Nanobody variants against a DUF4406 domain-containing protein

Target, a DUF4406 domain-containing protein: MSKTIFISQPMGGLSDEQVLQERTAAISKAKALLGEDVAPLETFFDDFGPAAKPLDYLARSIEFLAKADVAIFAPGWKNARGCRIEHQCAEDYGIPVMEV

Starting nanobody (VHH), numbered sequentially along the chain: QVQLQESGGGLVQPGGSLRLSCAASGFTFSTAVMSWVRQAPGEGREWVSGILVLFDFTDYADSVKGRFTIARDNVKNTLYLLMDSLKSDDTAVYYCAKSRNFVPGGFGDKFDSWGQGTQVTVSS

Structure prediction before any mutation:
């Protein structure tokens, strides 16, 4: 069975296209390190309405984090509030953390 | 209750080999992050090697790279350290440790459980 990975990446100040490009790069790096058969959780959310707040995105992101076999923290994660919260959640709730 | 029990240490000549074992219980071993950490007399702890067990992803301290191999047996819930080409500088108590995270190179790893340790002595 495929093992699932959660990608935590900084998103502040980036366009959707830039976020997807950085996500693709992070997934490629994860596969190079952990094997081609890892399954990234689908955490690029494009179905929120115009009233959605950053906390709505974070809340859904944490639901996906709970499903991960490992959470992978991309470079720069320490400077992004959402990534720091996800990191703390993973550590406190027993999701293995890998920092790249 | 997490329990980690090391064995396999001993006295060996330089250039020799040893196989350390760590029997694990009280947690799900197959999804754990595990490490070997050593401590020489009068010195601080030194991370030696780690494994993200589910992925069989391993890393090593530069000082042991190419000489030591970390491995595991998920059926026996056992972590191993295969040590080859041993040097006097490898003399230490070797601990098996369960980690909360895996940082390549061991920098920033956080450990929440430790075994009792097994002595490895490399001398002529």
């Amino acid at each position: 069975m495929s093992k699932t990975i959660f990608i935590s990446q900084p998103m502040g100040g980036l366009s959707d296209e830039q976020v997807l490009q950085e996500r693709t790069a992070a997934i490629s790096k994860a596969k190079a390190l952990l094997g081609e058969d890892v399954a990234p959780l689908e955490t690029f959310f494009d179905d929120f309405g115009p009233a959605a707040k950053p906390l709505d995105y974070l809340a859904r992101s944490i639901e996906f984090l709970a499903k991960a076999d490992v959470a992978i923290f991309a470079p720069g994660w320490k400077n992004a509030r959402g990534c720091r919260i996800e990191h703390q959640c993973a550590e406190d709730y027993g999701i293995p953390v890998m920092e790249v | 209750q997490v329990q980690l029990q090391e064995s396999g240490g001993g006295l060996v000549q330089p250039g020799g080999s040893l196989r350390l074992s760590c029997a694990a219980s009280g947690f799900t071993f197959s999804t754990a992050v595990m490490s070997w950490v050593r401590q020489a007399p009068g010195e601080g702890r030194e991370w030696v090697s780690g494994i993200l067990v589910l992925f069989d992803f391993t890393d090593y301290a530069d000082s042991v790279k190419g000489r030591f191999t970390i491995a595991r047996d998920n059926v026996k819930n056992t972590l191993y350290l295969l040590m080859d080409s041993l040097k006097s500088d490898d003399t230490a108590v070797y601990y098996c440790a369960k980690s909360r995270n895996f940082v390549p190179g061991g920098f920033g790893d956080k450990f929440d459980s430790w075994g009792q340790g097994t002595q490895v002595t490399v001398s002529s």

All structures and binding outcomes here were predicted from modelled interfaces, and none was measured.

1. Modelling Pro104→Leu in the binder's CDR3 suggested far better binding than for the starting sequence. Proline had only grazed target Met98 and Glu99. Leucine packed against target Met98 and Val100 and formed a main-chain hydrogen bond with Glu99. Unlike proline, leucine has a backbone NH to offer a target strand, and both this and its longer nonpolar side chain probably helped. This design became the template, the running best on which further mutations were made.

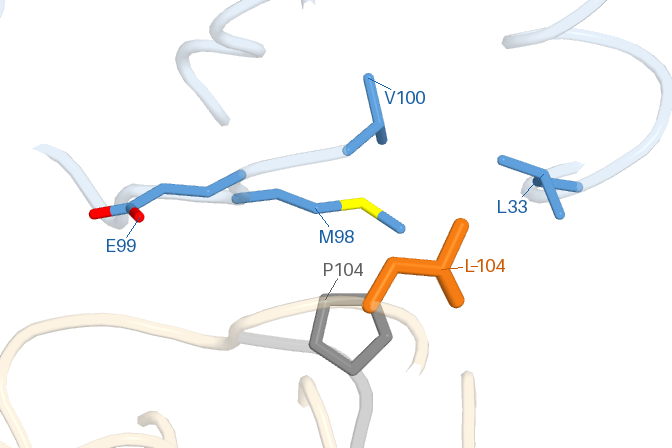
Pro104→Leu, with the old side chain in gray, the new one in orange, and target Leu33, Met98, Glu99 and Val100 in blue. In every panel, a dashed line is a polar contact in that particular model; the text goes by what most predictions agree on, which may be fewer bonds.

2. The Asn101→Phe variant was predicted to bind far less strongly than the template. In CDR3, asparagine had rested on target Val97 and hydrogen-bonded to Glu99. Phenylalanine kept the Val97 contact and reached target His87 and Glu91, but gave up the hydrogen bond. Binder Leu52 also lost its packing with target Val70, as did binder Val103 with target Glu99, so the bulky ring may have shifted the fit. The template was kept.

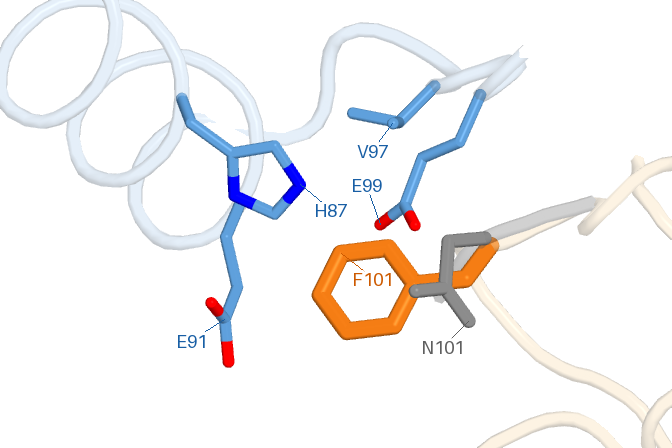
Asn101→Phe beside target His87, Glu91, Val97 and Glu99.

3. Our model estimated that Val103→His diminished binding. Either side chain at this CDR3 position lay against target Glu99, and the differences appeared elsewhere. Binder Leu104 lost its main-chain bond to target Glu99 and its contact with Val100. New contacts from binder Val33 to target Pro96 and from binder Arg100 to target Glu91 apparently did not compensate. Valine stayed.

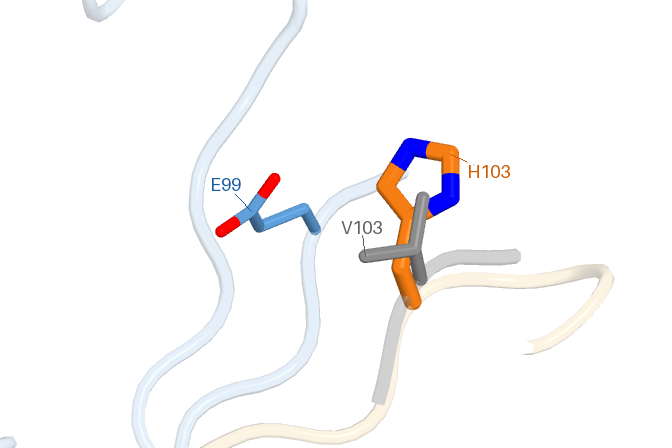
Val103→His next to target Glu99.

4. The computed interface for Thr31→Tyr, Phe55→Val and Arg100→Trp together was far worse than the template's. In CDR2, Phe55 had contacted target Lys3, Ile5, Leu34, Val38, Asp69 and Val70, of which valine reached only Lys3, Leu34 and Val70. Position 31 in CDR1 remained at the fringe, near target Pro96, while Trp100 in CDR3 gained a main-chain bond to target Val97. Binder Leu52 picked up target Met98, and binder Leu54 lost target Lys3. Shrinking residue 55 was a plausible cause, but the mutations were not separated. None was retained.

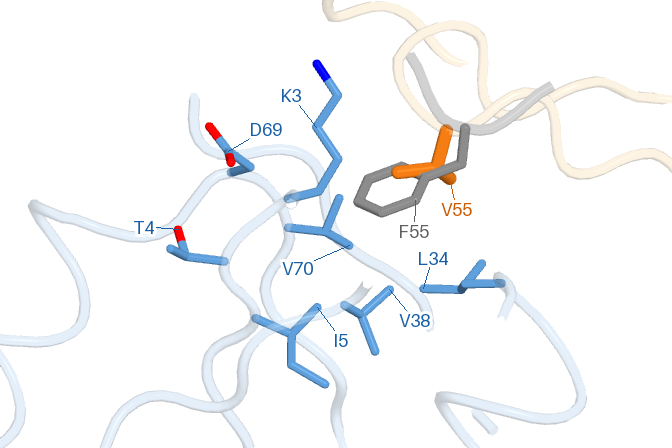
Phe55→Val among target Lys3, Ile5, Leu34, Val38, Asp69 and Val70.

5. Leu52→Tyr appeared to diminish predicted affinity sharply. This CDR2 leucine had sat against Val70 on a target strand, and the tyrosine variant could not be placed on the target with confidence. A larger, polar-tipped ring may not have fitted there, though no reliable contacts were available to show it. The template was unchanged.

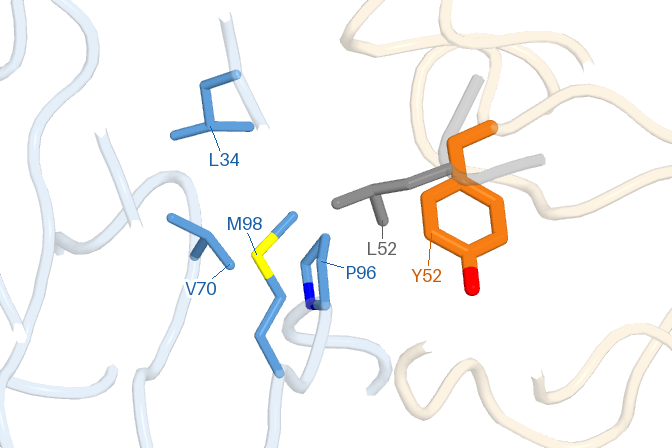
Leu52→Tyr with target Leu34, Val70, Pro96 and Met98.

6. Modelling Asn101→Thr suggested better binding to the target. Asparagine had hydrogen-bonded to target Glu99. Threonine bonded instead to Glu91 on a target helix, while packing against Val97 and Glu99. Next door, binder Arg100 gained contact with target Glu91 and a main-chain bond to Val97. Together with design 2, this pointed to a site suited to a small polar residue, and threonine's branching may also have favored an extended backbone. This design became the template.

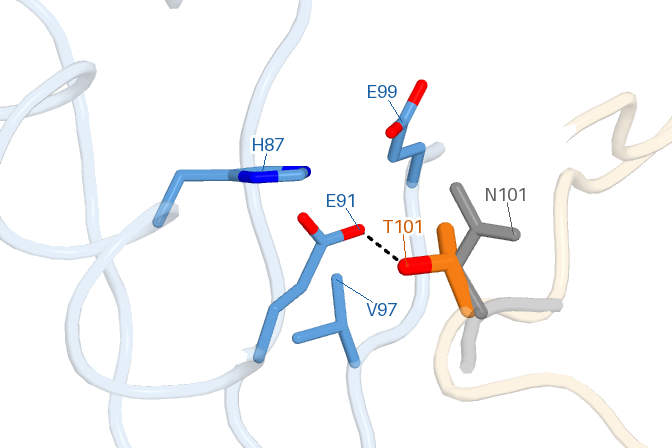
Asn101→Thr with target His87, Glu91, Val97 and Glu99.

7. The Leu52→Tyr variant, now made with Thr101 present, was predicted to bind far less strongly than the template. Here leucine had only brushed target Leu34, Val70, Pro96 and Met98, yet tyrosine again left the complex without a reliable arrangement. Light contact evidently need not mean room for a larger residue. Leucine was kept.

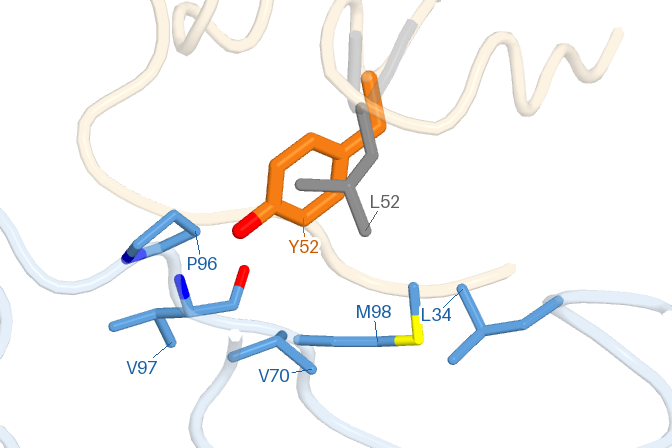
Leu52→Tyr near target Leu34, Val70, Pro96, Val97 and Met98.

8. Our model estimated that Phe55→Tyr greatly diminished binding. Phenylalanine had nestled among target Leu34, Val38 and Val70, flanked by Lys3 and Asp69. With tyrosine, no dependable binding geometry emerged. The only chemical difference was a hydroxyl, which may have been crowded or costly to bury in this largely nonpolar patch. The mutation was dropped.

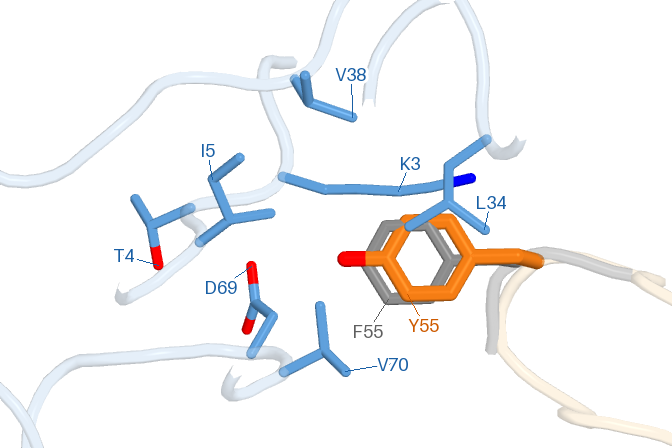
Phe55→Tyr among target Lys3, Leu34, Val38, Asp69 and Val70.

9. For Phe55→His, predicted binding was far worse than the template's. The variant's position on the target was uncertain, so no new contacts could be assigned. Histidine retains a flat ring but is smaller and more polar than phenylalanine, which suggested that ring shape alone did not satisfy target Leu34, Val38 and Val70. The template stood.

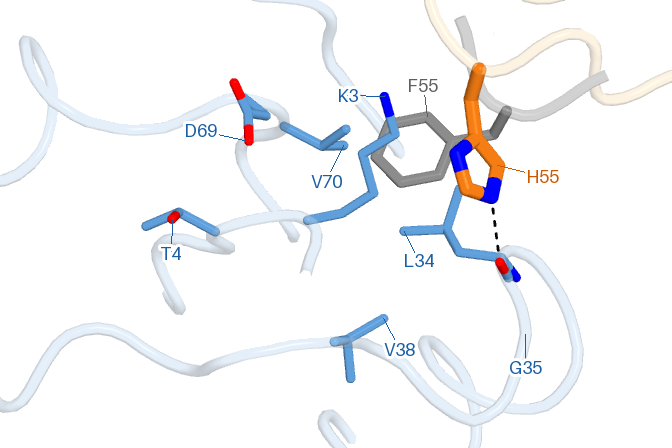
Phe55→His with target Lys3, Leu34, Gly35, Val38, Asp69 and Val70.

10. Phe55→Asp appeared to cut modelled affinity severely, and it too gave no trustworthy complex. Aspartate removed the ring that had covered the target's hydrophobic patch. In the same location it would also have put a negative charge near target Asp69, a likely liability despite the nearby Lys3. The binder kept Phe55.

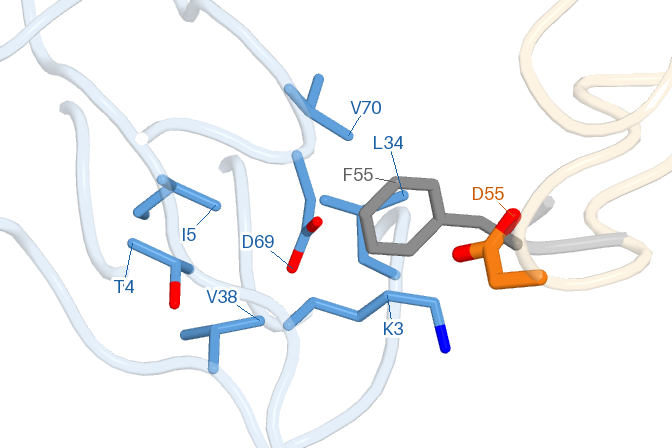
Phe55→Asp beside target Lys3, Leu34, Val38, Asp69 and Val70.

11. Modelling Val33→Ile, Gly108→Ile and Phe111→Ile together suggested better binding. In the binder's CDR1, Val33 had scarcely reached target Val97, whereas the longer isoleucine packed against target Pro96. Positions 108 and 111 in CDR3 made no lasting target contact before or after. The added nonpolar contact was one possible explanation, but an effect on the shape of CDR3 could not be excluded, and no single mutation could be credited. All three were carried into the new template.

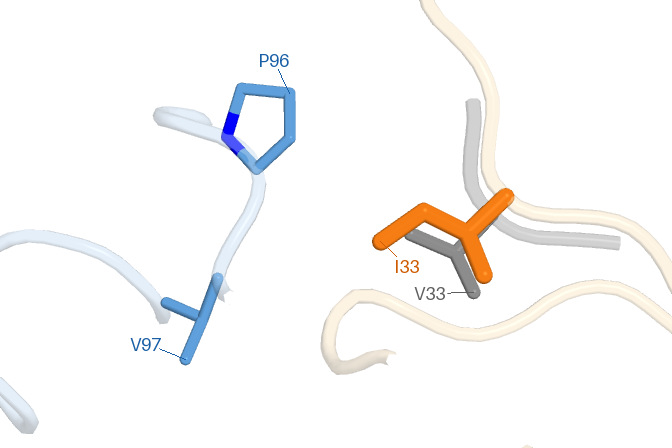
Val33→Ile next to target Pro96 and Val97.

12. The Phe102→Ile variant was expected to bind about as strongly as the template. Both residues made main-chain hydrogen bonds from CDR3 to target Val97 and Glu99. Isoleucine gained contact with target Met98 as binder Leu104 lost it, and binder Leu52 settled against target Val70. The position seemed to work mainly through its backbone, which the mutation preserved. The template kept phenylalanine.

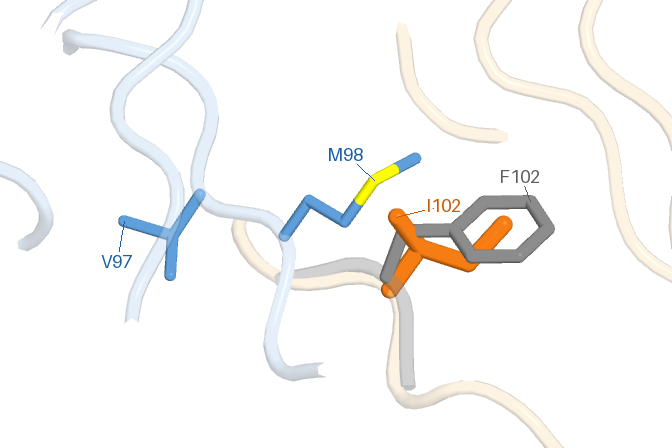
Phe102→Ile alongside target Val97 and Met98.

13. Our model estimated that Leu54→Asn left binding essentially unchanged. In CDR2, leucine had leaned on target loop residues Lys3 and Asp69. Asparagine hydrogen-bonded to the backbone of Asp69, and its own backbone bonded to Lys3. Binder Leu52 gained target Val70, and contact with target Met98 passed from binder Leu104 to Phe102. Polar bonds apparently made up for lost packing beside these charged residues. The mutation was not carried forward.

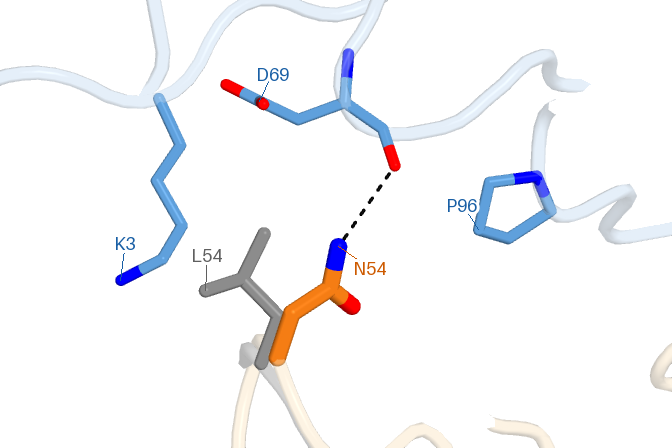
Leu54→Asn with target Lys3, Asp69 and Pro96.

14. With Ile33→Val, Phe57→Lys and Arg100→His combined, the computed interface was far worse than the template's. Binder Arg100 had formed a salt bridge with target Asp92 and a hydrogen bond to the backbone of Glu91. Histidine lost both, though it still touched Glu91 and kept the main-chain bond to target Val97. Binder Val33 hardly reached target Pro96. In CDR2, Lys57 met target Leu33, Leu34 and Met98 as phenylalanine had, but brought a charge to that nonpolar surface. Binder Leu104 traded target Val100 for target Leu33, and binder Phe102 gained target Met98. Any of the three mutations could have contributed, and none was kept.

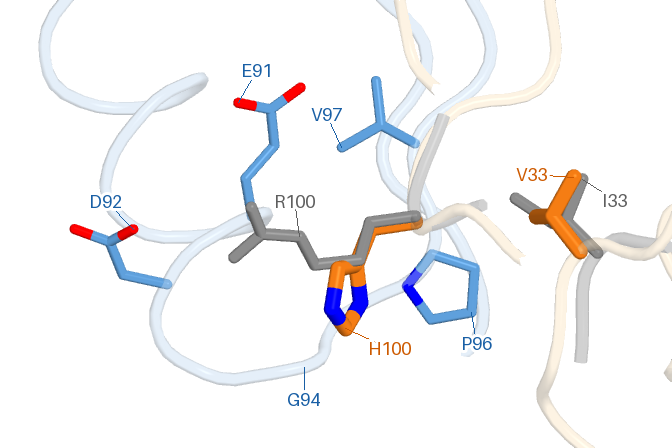
Arg100→His and Ile33→Val with target Glu91, Asp92, Gly94, Pro96 and Val97.

15. Phe57→Ile appeared to lower predicted affinity greatly. Phenylalanine had spanned target Leu33 and Leu34 on a helix and Met98 on a strand, while isoleucine reached only Leu34. Binder Phe102 picked up target Met98, but binder Phe55 and Leu104 lost target Asp69 and Val100, respectively. Hydrophobic character alone seemed insufficient without the breadth of the ring. Phe57 stayed in the template.

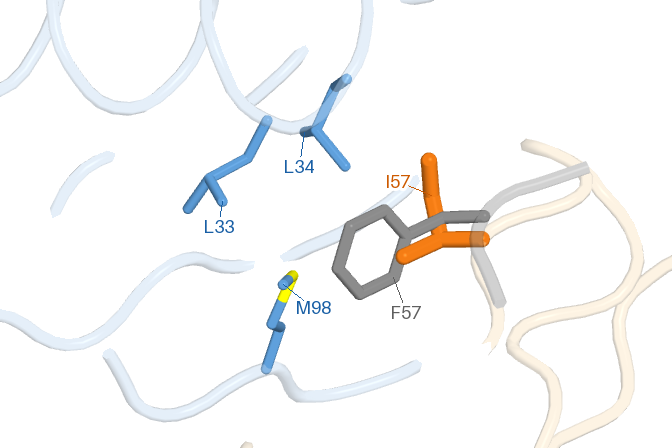
Phe57→Ile beside target Leu33, Leu34 and Met98.

16. Modelling Lys110→Gly suggested poorer binding. This CDR3 lysine had formed a salt bridge with target Glu99 in the template, and with target Glu91 in the starting design. Glycine made no persistent contact. Losing a positive charge beside this acidic surface was the likely cost, perhaps along with added loop flexibility. Lysine was retained.

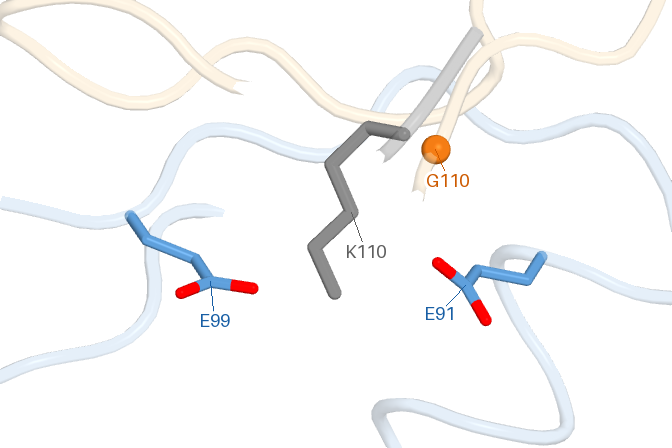
Lys110→Gly with target Glu91 and Glu99.

17. The Leu104→Tyr variant was predicted to bind less strongly than the template. Leucine had packed against target Met98 and Val100. Tyrosine made a main-chain bond to target Glu99 but lost that packing, with binder Phe102 taking up the Met98 contact. Binder Phe55 also lost target Asp69, and binder Arg100 lost its bond to the backbone of target Glu91. Backbone pairing apparently could not replace leucine's aliphatic fit, and the template was kept.

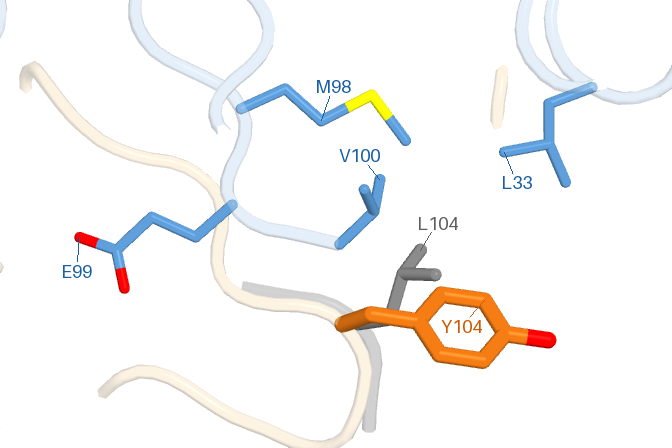
Leu104→Tyr near target Leu33, Met98, Glu99 and Val100.

18. Our model estimated that Phe102→Trp made little difference to binding. The main-chain bonds to target Val97 and Glu99 persisted, and tryptophan took over the contact with target Met98 from binder Leu104. As with isoleucine in design 12, the backbone seemed to matter more than the size of the side chain. The template was unchanged.

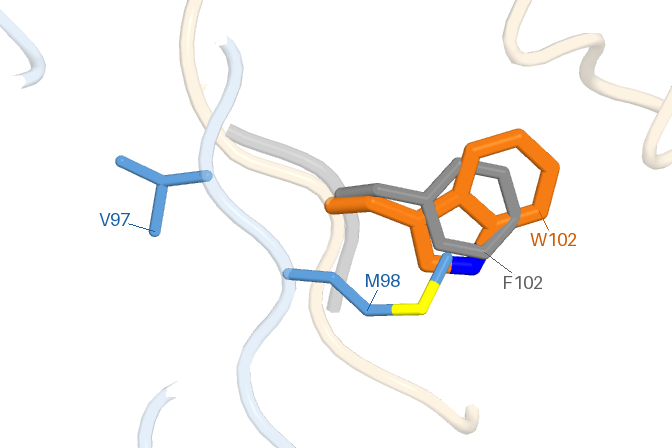
Phe102→Trp alongside target Val97 and Met98.

The best design overall was design 11, which carried Val33→Ile, Asn101→Thr, Pro104→Leu, Gly108→Ile and Phe111→Ile. It was predicted to bind far better than the starting nanobody, and its interface was modelled with confidence.

Final sequence: QVQLQESGGGLVQPGGSLRLSCAASGFTFSTAIMSWVRQAPGEGREWVSGILVLFDFTDYADSVKGRFTIARDNVKNTLYLLMDSLKSDDTAVYYCAKSRTFVLGGFIDKIDSWGQGTQVTVSS

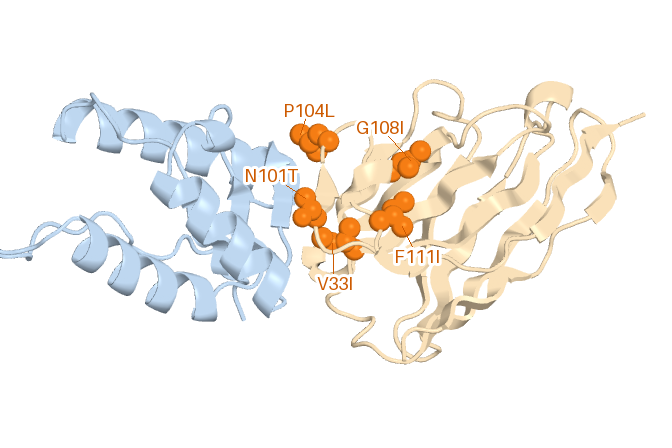
The whole final complex, with the target in pale blue, the binder in pale orange, and side chains that differ from the start as orange spheres.

The predictions favored a binder whose CDR3 paired with the target strand at Val97 and Glu99, using the backbone of binder residues 100 and 102. Phenylalanine, isoleucine and tryptophan served about equally at 102. Its neighbors were more selective, with the small, polar threonine preferred at 101, valine over histidine at 103, and leucine at 104 to cover target Met98 and Val100. Positive charge suited the acidic residues nearby: binder Lys110 paired with target Glu99 and binder Arg100 with target Asp92, although the arginine was never changed alone.

In CDR2, the predictions favored two nonpolar aromatic rings, Phe55 against target Leu34, Val38 and Val70, and Phe57 across target Leu33, Leu34 and Met98. Binder position 54 accepted either leucine or asparagine. In CDR1, Ile33 against target Pro96 was favored as part of a group with binder Ile108 and Ile111. The binder changes to avoid were polar or charged replacements for Phe55, loss of the ring at 57, tyrosine at 52, a bulky ring at 101, proline or tyrosine at 104, and removal of the lysine side chain at 110.